User: The target is a four-helix bundle copper-binding protein from an Armatimonadota bacterium.

Target sequence: MSDVTKKELLKTIRAATAAYLDLCAVEMEARNATLAEAEKTISDEVETIKKNVDCPTACQMAYQYCINQPGANRALCLAEKTECMADCDEEA

Starting minibinder: SPEEEARAAALFQEMHESWQSASENLSSDADLERFLDESFRKYLKIFAADPALIPRIAEVAKRASPEARRLFIGQLKVFIRRALRELRQ

Here is the predicted structure of the unmutated complex.
Amino acid sequence: MSDVTKKELLKTIRAATAAYLDLCAVEMEARNATLAEAEKTISDEVETIKKNVDCPTACQMAYQYCINQPGANRALCLAEKTECMADCDEEA
Amino acid sequence: SPEEEARAAALFQEMHESWQSASENLSSDADLERFLDESFRKYLKIFAADPALIPRIAEVAKRASPEARRLFIGQLKVFIRRALRELRQ
């Protein structure tokens, strides 16, 4: 545990979540698309992969897709894979 | 205030540049994971001390290029997930 208390951590998470949702709304307006549509497309692709392979393999496949996109950031792609892998453990 | 705006802009630029540099310059997943852990710990400490910085940085992100804004949105998503995991530990 870092020097950050649980109360401080929760307050930070709340602020970050509010900012994230605000920026997602801005991004939807700028792209003339709904946030729900973008998240659903990604979720549907992940769910299809999960039906056909085990969870860690699905995370690796999603990672490969991420790094192959134009303008991809490898640090972001890897961070998302790490969180995906952590979710596999919680589902099991 | 002008000082708070300058700090928010500097933090936004620092986060953008460091993740771009990590993506371009770190060759192994181990090095990238070390960078991600160090980055998370650094910004958790900064934001825990002053959570109001987060919405100020988000305002900077709204005026940034779409590419930089999308990266920041991704950074926030990852930060939130790691912070939630920290909370449950």

Expert: Every structure here, and every gain, loss or lack of change in binding, is a computational estimate rather than a measurement.

User: Are the binder mutations Q20→A and L32→D likely to strengthen binding?

Expert: No, they probably weaken it, so the starting design stays the running best. In helix 1, A20 loses glutamine's hydrogen bond to target N73. In helix 2, L32 rests against target R74, A75 and L78; aspartate keeps only L78 of these and adds a salt bridge to target K81. That charge pair may not repay the lost hydrophobic contact, though either mutation could be responsible.

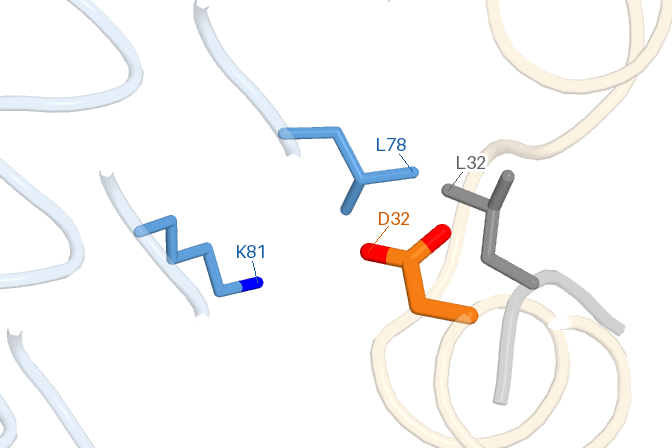
L32→D near target L78 and K81, with the old binder laid onto the new pose, the old side chain gray, the new one orange and target residues blue. These views use one predicted model apiece and draw its polar contacts as dashes; the description keeps to bonds found in a majority of the models.

User: Is binding to the target diminished in the variant with S27→P and I54→L?

Expert: No; it is predicted to be enhanced, and both mutations carry forward. Loop position 27 only grazes target R74 either way, and position 54 in helix 3 still sits against target A15 and A16. Elsewhere, binder D29 gains a hydrogen bond to target Y63, while binder R82 loses its salt bridge to target E83. Proline may stiffen the loop, but the contacts at the mutated positions do not explain the gain.

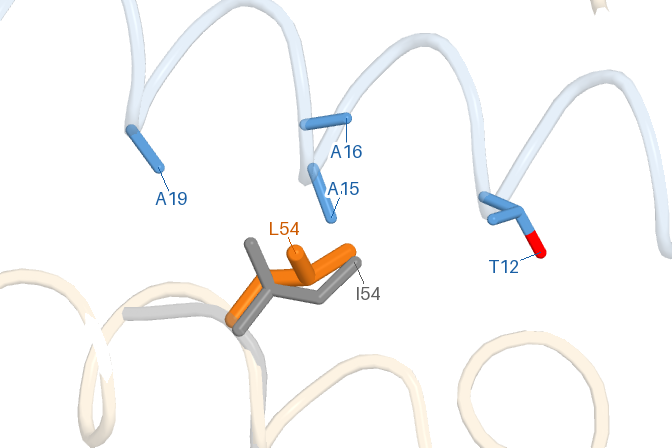
I54→L beside target T12, A15, A16 and A19.

User: Is the L26→D variant worse at binding the target than the running best?

Expert: Yes, it is predicted to be worse, so L26 stays. This loop residue hydrogen-bonds through its backbone to target R74, whereas aspartate forms a salt bridge with it. Binder P27 picks up a backbone bond to that arginine, but binder S23 loses one, and binder D29 lets go of target Y63. The new charge pair seems to unsettle the surrounding hydrogen bonds.

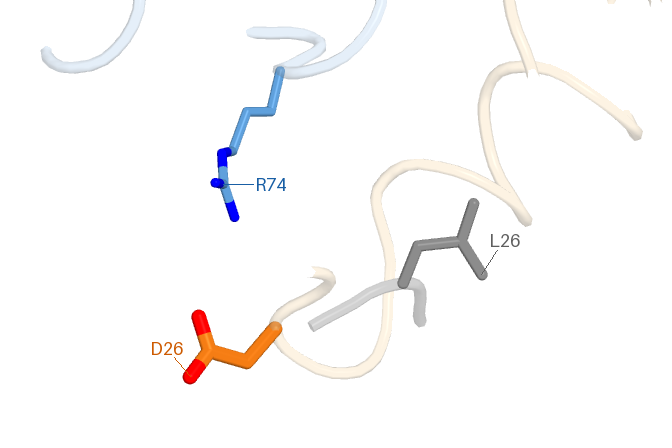
L26→D near target R74, with the old binder laid onto the new pose.

User: Are Q20→K and L87→I likely to strengthen binding?

Expert: No, they probably weaken it, and neither is kept. Lysine at 20 gives up the hydrogen bond to target N73. Near the end of helix 4, L87 lies against target K6, L9, L10 and I13, and isoleucine loses the K6 contact. Branching closer to the backbone may suit this patch less well, although the two effects cannot be separated.

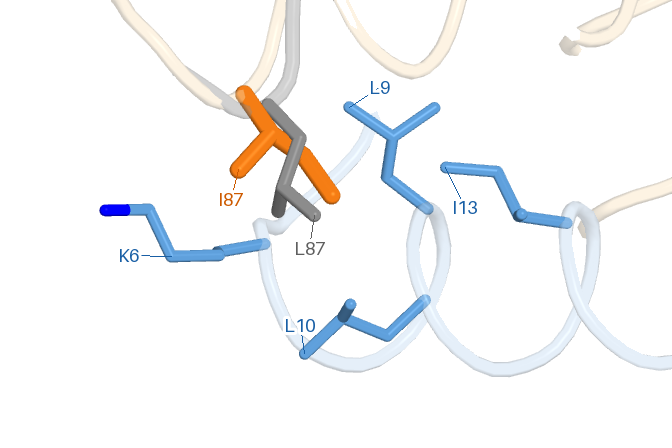
L87→I among target K6, L9, L10 and I13.

User: Is binding diminished in the A83→N variant?

Expert: Yes, predicted binding is greatly diminished, and A83 stays. This helix 4 alanine sits against target I13. With asparagine, the binder cannot be placed reliably on the target, so its new contacts are unknown. A plausible reading is that a larger, polar side chain does not fit this close hydrophobic contact.

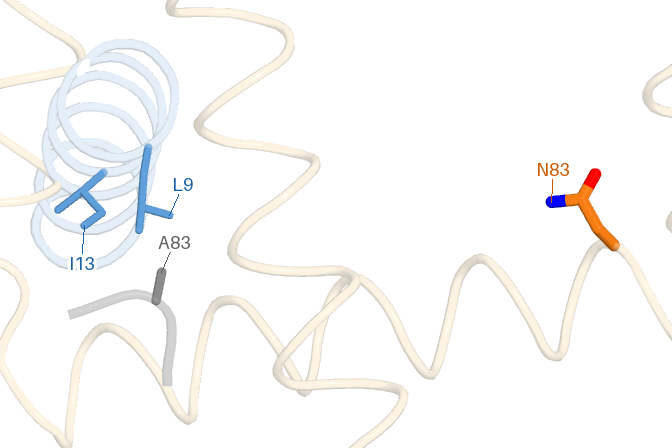
A83→N near target L9 and I13, with the variant laid onto the earlier design's pose.

User: Is the R41→W variant worse at binding than the running best?

Expert: No, it is computed to be equivalent, and it is not adopted. In helix 2, R41 only brushes target M1 and S2. Tryptophan settles against that serine, and binder L44 gains contact with target T12. Chain ends are often mobile, which may be why a large ring there adds little.

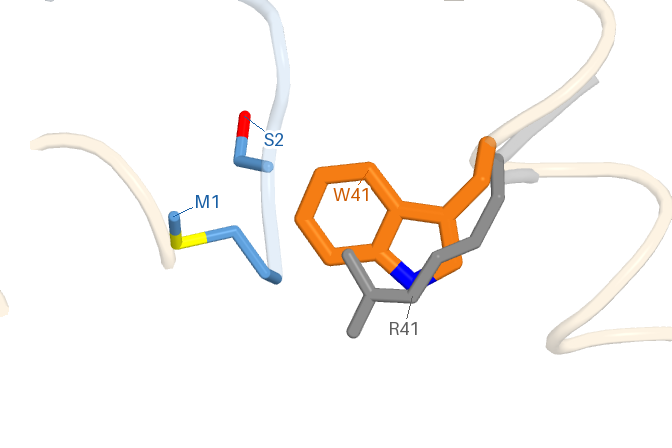
R41→W beside target M1 and S2.

User: Are A22→M and G74→K likely to strengthen binding?

Expert: No, they probably weaken it, and both are dropped. The original residues hardly reach the target. M22 in helix 1 now meets target A75, while K74 in helix 4 lies against target L76 and forms a salt bridge with target E80. However, binder S23 and L26 lose contacts with target R74, and binder D29 loses its bond to target Y63. The added bulk may shift the binder away from those partners.

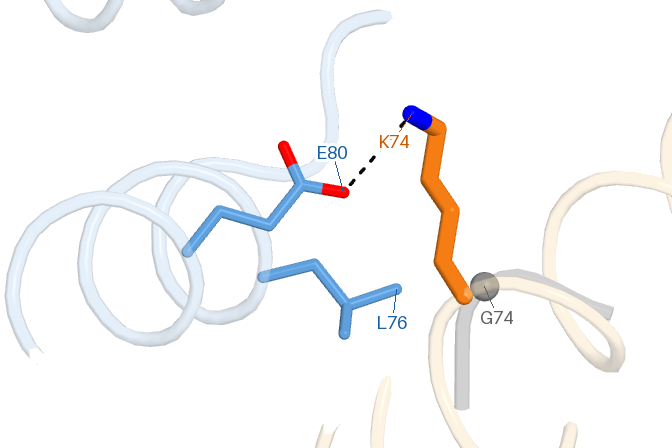
G74→K beside target L76 and E80.

User: Is binding diminished in the variant with R82→E and E86→R?

Expert: Yes, it is predicted to be diminished, so the running best stands. Both helix 4 positions start with only marginal contact. Binder E82 puts a negative charge close to target E83, while binder R86 merely skims target L9. Repulsion is a likely contributor, even though binder R81 gains a salt bridge to that same target glutamate.

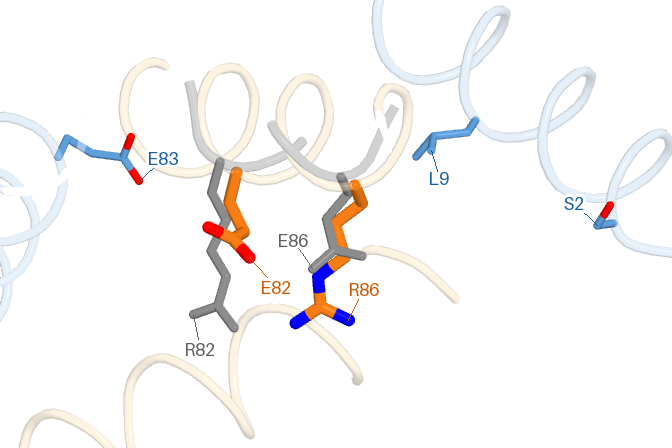
R82→E and E86→R with target S2, L9 and E83.

User: Is the L87→F variant worse at binding than the running best?

Expert: No, its modelled binding is equivalent, and L87 stays. Phenylalanine covers the same target residues, K6, L9, L10 and I13, and adds a backbone hydrogen bond to K6. Binder K45 also pairs with target D3. The patch apparently accepts a larger hydrophobic group without rewarding it.

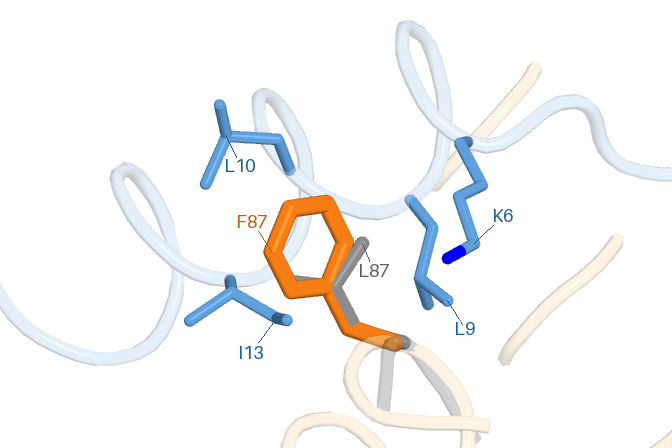
L87→F among target K6, L9, L10 and I13.

User: Are R81→Q and R82→Q likely to strengthen binding?

Expert: No, they probably weaken it, so both helix 4 arginines remain. Q81 still leans on target E83 but loses the salt bridge to target D87, and position 82 stays peripheral. Binder V78 also loses contact with target L76 and E80. Removing positive charge opposite this acidic stretch is a plausible cause.

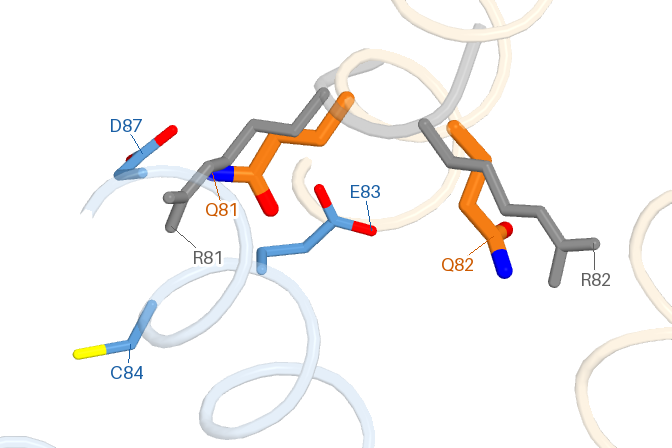
R81→Q and R82→Q with target E83, C84 and D87.

User: Is binding diminished in the I80→S variant?

Expert: No; it is predicted to be enhanced, and S80 joins P27 and L54 in the running best. In helix 4, I80 presses against target A16, T17 and Y20, whereas serine scarcely reaches A16 and T17. Binder L76 gains contact with target A16, and binder R70 loses its salt bridge to target E27. A smaller residue may let the helix settle differently, but the contacts offer no clear explanation.

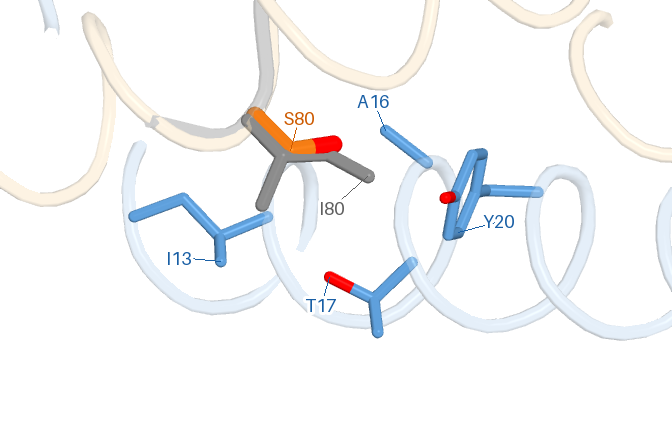
I80→S beside target I13, A16, T17 and Y20.

User: Is the variant with L36→R and L54→I worse at binding than the running best?

Expert: No, it is expected to be equivalent, and neither mutation is kept. In helix 2, L36 touches target A75, L78 and A79; arginine keeps A79 and reaches target E83 for a salt bridge. Position 54 meets target A15 and A16 either way. The new charge pair may roughly offset the lost hydrophobic contact.

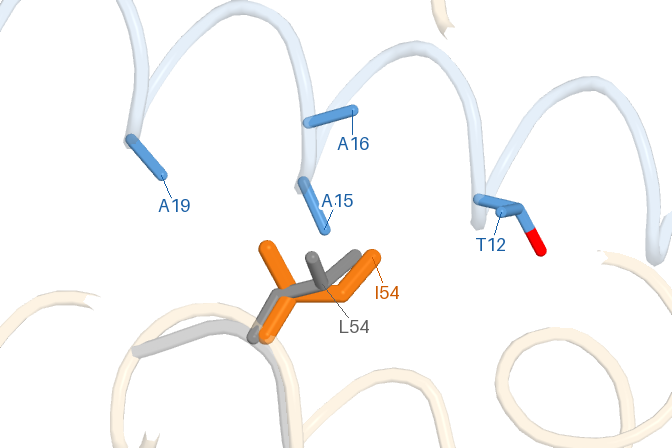
L54→I beside target T12, A15, A16 and A19.

User: Are Q20→V and E33→Q likely to strengthen binding?

Expert: No, they are probably neutral, and the running best is unchanged. Valine loses the hydrogen bond to target N73, while position 33 in helix 2 trades contact with target L78 for a hydrogen bond to target T82. The effects may cancel, or both may be small, so the earlier setbacks cannot be pinned on losing binder Q20.

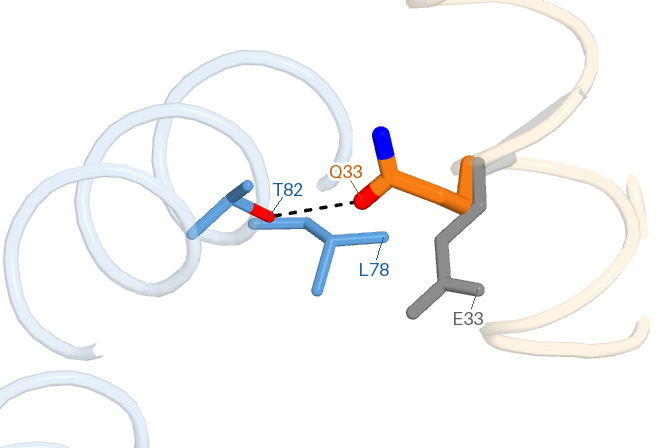
E33→Q beside target L78 and T82.

User: Is binding diminished in the variant with Q75→V and V78→F?

Expert: Yes, computed binding is diminished, and both helix 4 mutations are dropped. Position 75 only grazes target L76 in either form. Binder V78 nestles against target L76, A79 and E80, whereas phenylalanine meets target A79 and E83. Binder R82 gains polar contacts, but binder L76 loses target A16. The ring may be too bulky for valine's spot, though its effect is not isolated.

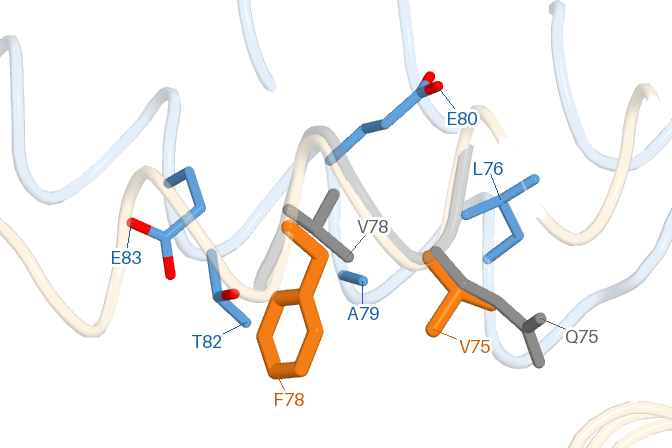
Q75→V and V78→F with target L76, A79, E80, T82 and E83.

User: Is the variant with L54→I and L84→E worse at binding than the running best?

Expert: No, it is predicted to be equivalent, and it is not adopted. Position 54 keeps target A15 and A16, and position 84 in helix 4 keeps target I13, perhaps through the nonpolar stem of glutamate. Another neutral result with I54 suggests that either isomer can serve there.

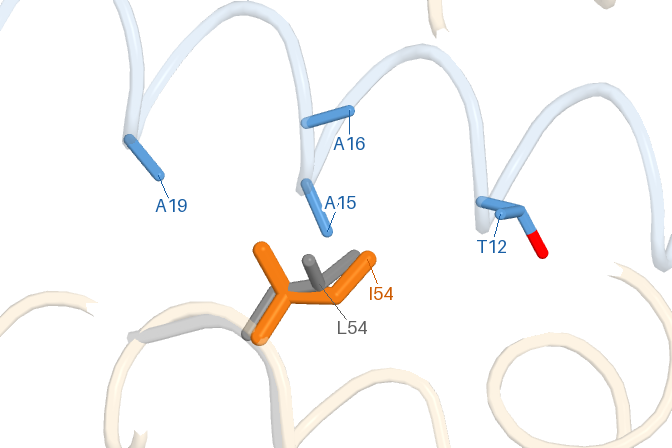
L54→I with target T12, A15, A16 and A19.

User: Are E33→Q and S80→I likely to strengthen binding?

Expert: No, they are probably neutral, so E33 and S80 stay. Glutamine again hydrogen-bonds to target T82. Isoleucine regains target A16, T17 and Y20, while binder L76 loses target A16. Undoing I80→S might be expected to cost something, so either Q33 compensates or serine's advantage is not robust.

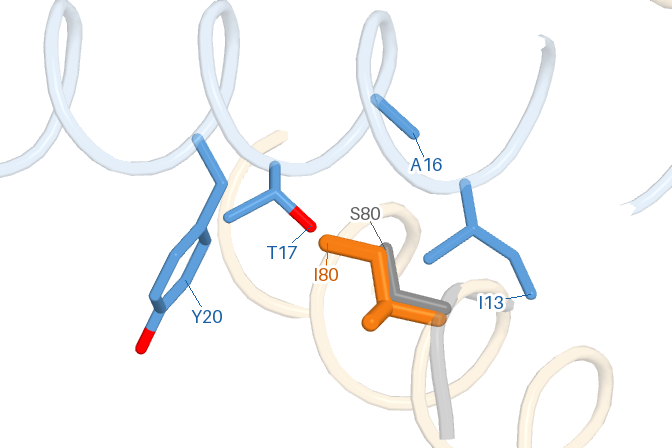
S80→I beside target I13, A16, T17 and Y20.

User: Which design is best overall?

Expert: The one carrying S27→P, I54→L and I80→S. It is predicted to bind far better than the start, with a confidently modelled interface.

Final sequence: SPEEEARAAALFQEMHESWQSASENLPSDADLERFLDESFRKYLKIFAADPALLPRIAEVAKRASPEARRLFIGQLKVFSRRALRELRQ

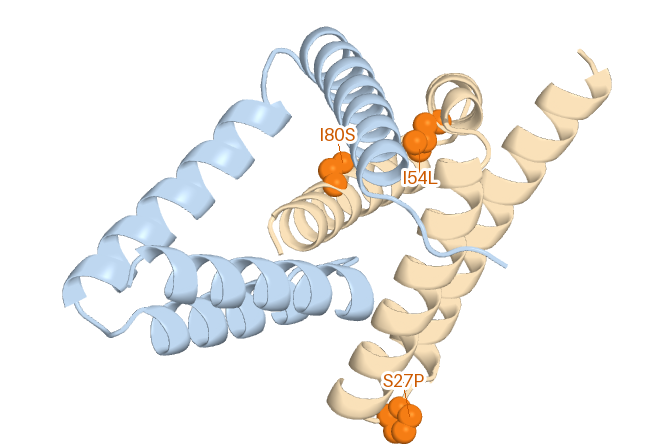
The whole final complex, with the target pale blue, the binder pale orange and the side chains from S27→P, I54→L and I80→S as orange spheres.

User: What does this target want from a binder?

Expert: The predictions favor a largely hydrophobic face on binder helix 4. Its I73, L76, F79, A83 and L87 follow the target surface from L23 to L9, supported by leucine or isoleucine at binder position 54. They favor small side chains at binder 83 (alanine) and, less firmly, 80 (serine), with leucine or phenylalanine at 87.

Along the target stretch from N73 to D87, they favor keeping the hydrogen bonds of binder S23 and L26 to target R74. Paired mutations also point, more tentatively, to binder P27 in the loop, hydrophobic L32, compact V78 and positive R81 and R82 facing the target's acidic residues.

The clearest things to avoid in the binder are asparagine at 83 and aspartate at 26, followed by negative charge at 32 or 82 and extra bulk at 22, 74 or 78. A new salt bridge alone is no sign of better predicted binding, especially when existing contacts are lost to make it.